A Minibinder Interface with a Kaistella carnis T9SS Sorting Protein

A loop methionine, offering its backbone for hydrogen bonding beside a group of strands, marks the site considered here on the T9SS type A sorting domain-containing protein of Kaistella carnis.

The target sequence, possibly a single domain of the protein: MQITQSVLAVSDSQKSQVSVYPNPTSDFIKIQNVKELQNVRIFDMSGKIVNETSSSHIDVRNLSAGQYILNIYSGNEVISRKFIKK

The starting 77-residue minibinder: SEEERLARELLRALKDKKTFMERFNAAEELLERNPQFRLIGIEPDKNGMPNVITRHKGYLVRFIYEDGRYRVRKRRQ

Structure prediction before any mutation:
Amino acid sequence: MQITQSVLAVSDSQKSQVSVYPNPTSDFIKIQNVKELQNVRIFDMSGKIVNETSSSHIDVRNLSAGQYILNIYSGNEVISRKFIKK
Amino acid sequence: SEEERLARELLRALKDKKTFMERFNAAEELLERNPQFRLIGIEPDKNGMPNVITRHKGYLVRFIYEDGRYRVRKRRQ
């Protein structure tokens, strides 16, 4: 529970509001509610980078089925989200 | 220091984990138990070990895996 107007509340709001969908996905992922998107990296379970883009709409059709980590670079923050590719 | 203690606990939490995903989850759990370190993000290194970025007491505190241990790198913010 964070207050809405403090620096901490603003940071927590961005992290809590950033969503990655659909999850699971077959074709694309979309990143929603991110401010100042600078870069996105997708890592597989071993930690290898499998995609890097500056787009909030990402084609993942070439990824094998499995779990992935999405790192979203926004301002001075990195926000990590998990997703499942079908 | 508190940072050095957490660095040792991080290494210990990861010792029996085999994948980056397992290590990611273990690092997140450790930081949940140590909320004075606000978790900023987790990036894998080339070997699948997590480098953990936090904020603590006005510092950006990075826990970087090097030479079999976590080193603490901190900068005033």

Initially, the binder's second helix runs from the target's Met45 loop across Ile69 to Lys82, while its first strand meets target Phe43, Gly47, Asn71 and Tyr73. All structures and outcomes here come from computation, not experiment. Each variant is made from, and compared with, the incumbent, the best design so far.

1. F20N replaces a second-helix phenylalanine that rests against target Ser46, Gly47 and Ile69 and shares a backbone hydrogen bond with Met45. The variant's predicted affinity comes out behind the incumbent's. It cannot be placed reliably on the target, suggesting that a small polar amide is a poor substitute for the ring.

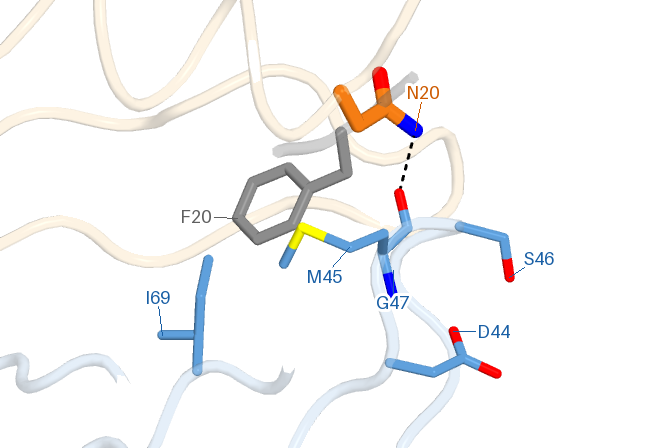
F20N, with the old side chain gray, the new one orange, and target residues including Met45, Gly47 and Ile69 blue. Here and below, any dashes link polar atoms that lie close in one sampled model; the description keeps to bonds found in a majority of the models.

2. F24Q, one helical turn along, removes a ring that lies against target Ile69, Ser80 and Lys82. This binder should bind less avidly than the incumbent. Its placement is again uncertain, plausibly because glutamine covers this partly nonpolar surface poorly. The starting design stays.

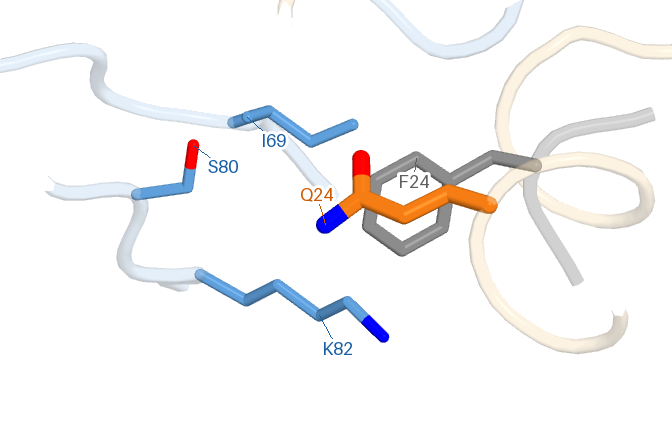
F24Q beside target Ile69, Ser80 and Lys82.

3. I53Y and Y59R alter the binder's second and third strands, where neither original residue touches the target consistently. The predicted change in binding is an increase, and both mutations are carried forward. Binder Tyr53 now reaches target Val78, whereas Arg59 makes no lasting contact. The added packing is the likelier cause, although this variant does not separate the two.

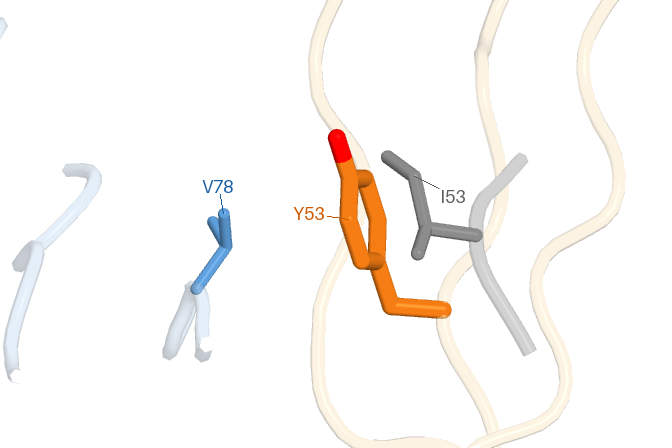
I53Y beside target Val78.

4. F24W, G41Y and Y53F change the ring over target Ile69, Ser80 and Lys82, a first-strand glycine grazing Val78 and Ser80, and the tyrosine against Val78. Computed affinity falls far behind the incumbent's. Binder Trp24 retains target Ile69 and Lys82, and Tyr41 meets Val78, but Phe53 disengages. The binder shifts, losing the hydrogen bond from its Ile42 backbone to target Ser80 and the salt bridge from its Arg55 to target Glu77. Added bulk may displace it, though no single mutation can be blamed.

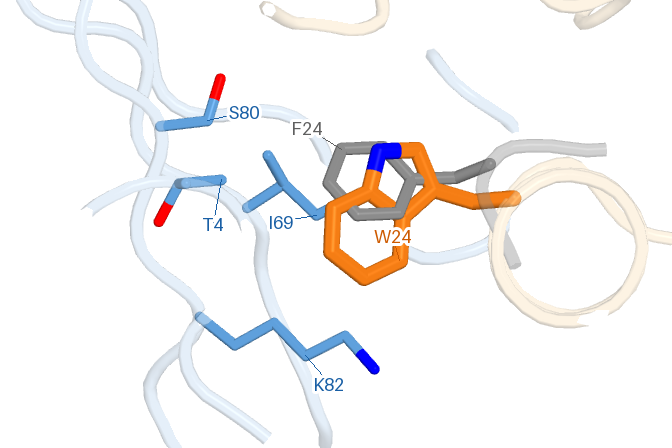
F24W with target Thr4, Ile69, Ser80 and Lys82.

5. E43A truncates a first-strand glutamate that forms a salt bridge with target Arg41 and both lies against and hydrogen-bonds to Tyr73. The variant is expected to bind far less avidly than the incumbent. Alanine only brushes target Asn71 and Tyr73, so the loss probably reflects the missing charge and reach.

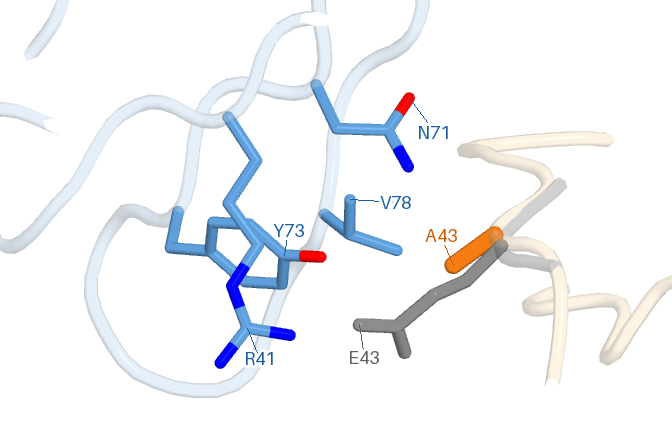
E43A among target Arg41, Asn71, Tyr73 and Val78.

6. M21V, F24Y and P50A come together. In the second helix, Met21 contacts target Met45, Gln67 and Ile69, and Phe24 covers Ile69, Ser80 and Lys82; second-strand Pro50 has no regular partner. Predicted binding increases, and all three mutations are kept. Binder Val21 preserves the backbone bond to target Met45 and packing with Met45 and Ile69, while Tyr24 hydrogen-bonds to the target's Ser80 backbone. Binder Phe20 trades target Ser46 for Phe43. A ring that adds a hydrogen bond could explain the gain, but its contribution is not isolated.

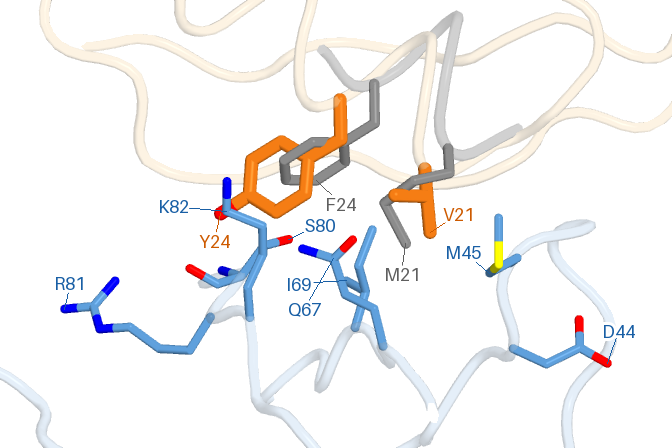
M21V and F24Y with target residues including Met45, Gln67, Ile69, Ser80 and Lys82.

7. G41N, E43S and R75A replace the glycine skimming target Val78 to Ser80, the glutamate engaging Arg41 and Tyr73, and a loop arginine just reaching Asn76. Modelled affinity trails the incumbent's by a wide margin. Binder Asn41 meets target Val78 and Ser43 hydrogen-bonds to Asn71, while Ala75 is out of contact. Binder Ile40, Tyr53 and Arg55 lose target Ser80, Val78 and Glu77, respectively. Given E43A, removing the glutamate may suffice, though crowding at position 41 could contribute.

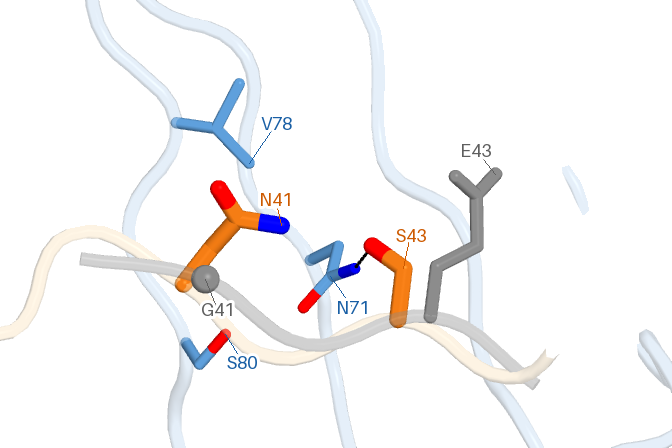
E43S and G41N near target Asn71, Val78 and Ser80, with the old binder laid onto the new pose.

8. I40Y changes a first-strand residue whose backbone pairs with that of target Ser80. The resulting binder should bind less avidly than the incumbent. The pairing survives, Tyr40 reaches target Glu77, and binder Arg38 gains a salt bridge with target Asp12, while binder Phe20 exchanges target Phe43 for Ser46. These contacts do not clearly explain the decline.

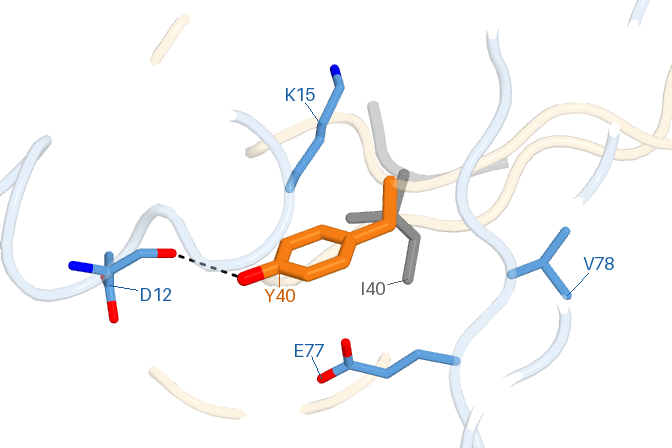
I40Y with target Asp12, Lys15, Glu77 and Val78, the old binder superimposed on the new pose.

9. E28L, G41E and I42L affect a second-helix glutamate paired with target Lys82, the glycine beside Val78 to Ser80, and an isoleucine whose backbone bonds to Asn71 and Ser80. The computed effect on binding is a large decrease, and no dependable binding arrangement emerges. The causes cannot be separated, but this is another poor result with a side chain at binder position 41.

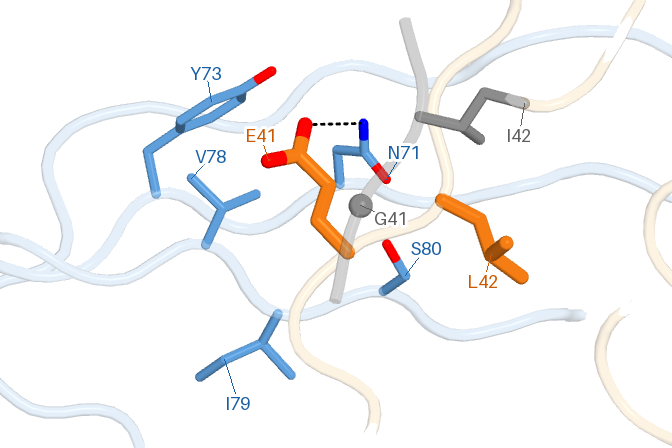
G41E and I42L with target Asn71, Tyr73, Val78, Ile79 and Ser80.

10. E28D shortens the glutamate that pairs with target Lys82. Predicted affinity comes out about even with that of the incumbent, which is retained. Asp28 has no persistent contact, and the bridge from binder Glu43 to target Arg41 also disappears. The salt bridge from position 28 thus seems to contribute little.

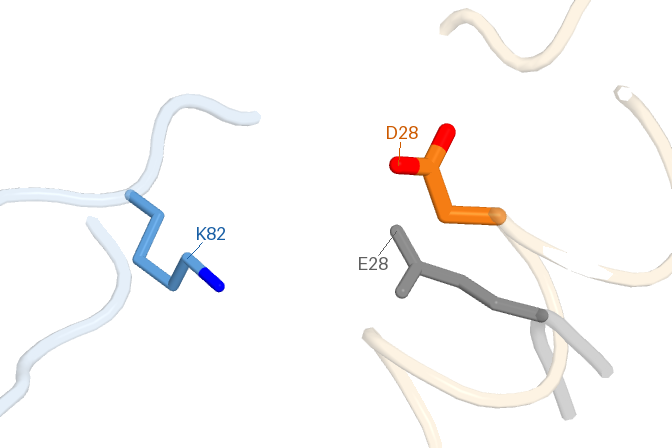
E28D beside target Lys82.

11. T19I replaces a binder loop threonine in glancing contact with target Met45. This variant is expected to bind less avidly than the incumbent. Isoleucine merely grazes target Met45 and Ser46, while binder Phe20 gains contact with Ser46. The contacts offer no clear reason for the loss.

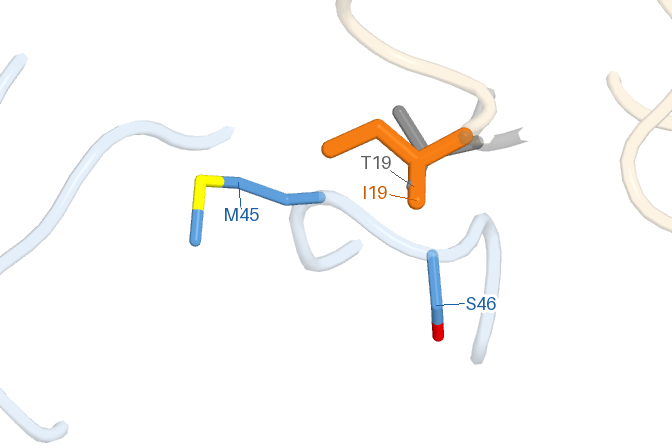
T19I beside target Met45 and Ser46.

12. N25D puts a negative charge on a second-helix residue that hydrogen-bonds to target Lys82. Binding is predicted to increase, and the variant becomes the incumbent. Asp25 forms a salt bridge with that lysine, as binder Glu28 loses its own and binder Thr19 settles against target Met45. Since aspartate and asparagine are nearly the same size, charge complementarity is the likely reason.

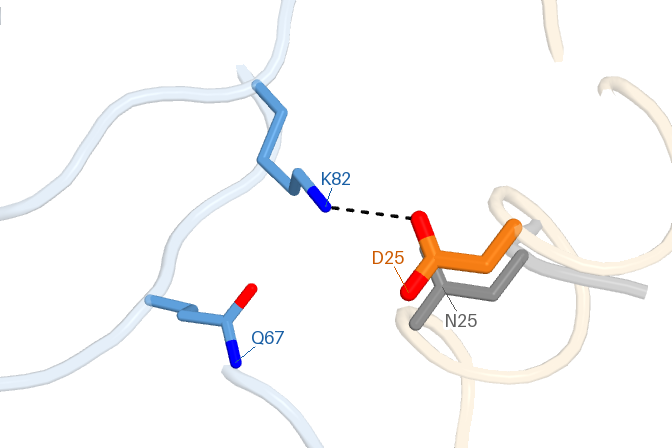
N25D with target Gln67 and Lys82.

13. Y53N removes the second-strand ring lying against target Val78. Set against the incumbent, modelled affinity comes out far behind. Asn53 still touches Val78, but the backbone bond between binder Ile40 and target Ser80 is lost. A large ring probably covers the valine better and may steady the neighbouring strand.

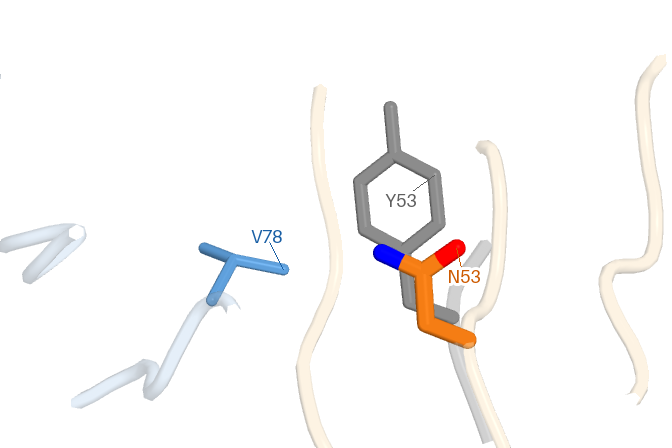
Y53N beside target Val78.

14. R75P changes a binder loop arginine that has no sustained target contact in the incumbent. The variant should bind about as avidly, and it is not carried forward. Proline likewise stays clear of the target, consistent with a position peripheral to the interface.

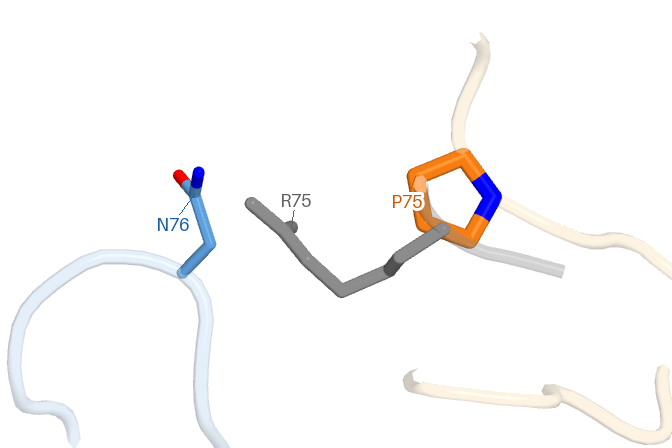
R75P with target Asn76.

15. V21L lengthens a helix residue that now touches target Met45, Gln67 and Ile69 and shares a backbone bond with Met45. The computed change in binding is an increase, and the mutation is kept. Leucine has the same partners, while binder Phe20 gains target Ser46, binder Tyr24 recovers its packing and hydrogen bond with target Ser80, and binder Thr19 withdraws from Met45. Leucine's reach and greater helix propensity may seat the helix better.

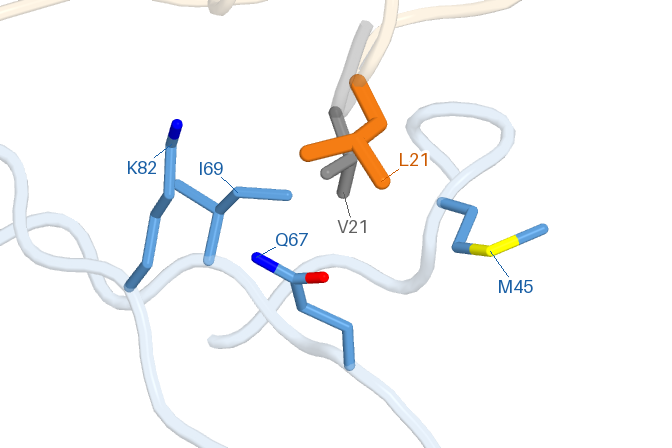
V21L among target Met45, Gln67, Ile69 and Lys82.

16. F20I puts a branched aliphatic side chain in place of the ring contacting target Phe43, Ser46, Gly47 and Ile69. Predicted affinity ends up far behind the incumbent's. Ile20 touches target Met45, Gly47 and Ile69 but misses Phe43 and Ser46, and binder Leu21 loses its backbone bond to Met45. Together with F20N, this suggests that the ring's size and flatness matter beyond hydrophobicity alone.

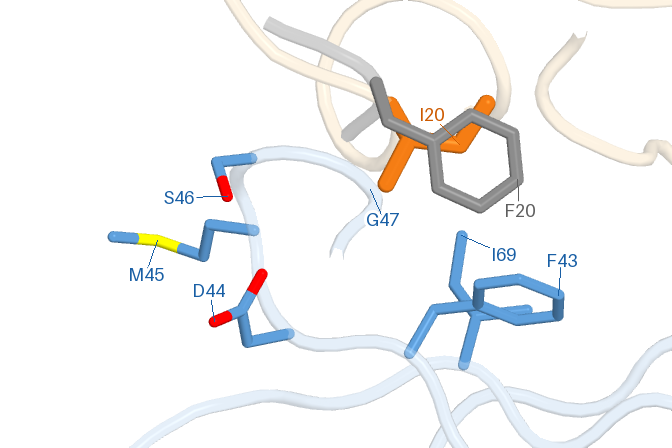
F20I with target residues including Phe43, Met45, Ser46, Gly47 and Ile69.

The best design overall is variant 15, which differs from the start by M21L, F24Y, N25D, P50A, I53Y and Y59R. It is predicted to bind far better than the starting design, and its interface is modelled with confidence.

Its sequence: SEEERLARELLRALKDKKTFLERYDAAEELLERNPQFRLIGIEPDKNGMANVYTRHKGRLVRFIYEDGRYRVRKRRQ

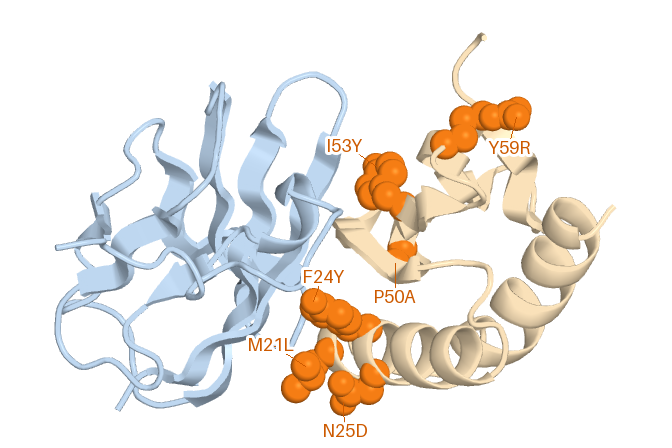
The final complex, with the target pale blue, the binder pale orange and side chains that differ from the start as orange spheres.

The predictions favor a binder whose helix covers target Ile69 and the Met45 loop with large, mostly nonpolar side chains. Phenylalanine suits position 20 and leucine position 21, both bonding through their backbones to target Met45. Position 24 appears to need an aromatic ring, with tyrosine also able to bond to target Ser80. Aspartate at 25 complements target Lys82; binder Glu28 also pairs with that lysine in the final model, but seems less important.

Along the strands, the favored arrangement bonds the backbones of binder Ile40 and Ile42 to target Ser80, and the latter also to Asn71. Position 43 calls for glutamate facing target Arg41 and Tyr73, and position 53 for a large ring such as tyrosine over target Val78. Binder Pro44, against target Phe43 and Gly47, and binder Arg55, paired with target Glu77, complete the interface, although neither is varied.

The predictions argue against losing the ring at binder position 20, 24 or 53, truncating Glu43, or introducing isoleucine at 19 or tyrosine at 40. Keeping Gly41 and avoiding tryptophan at 24 also look prudent, though that evidence comes only from combined mutations.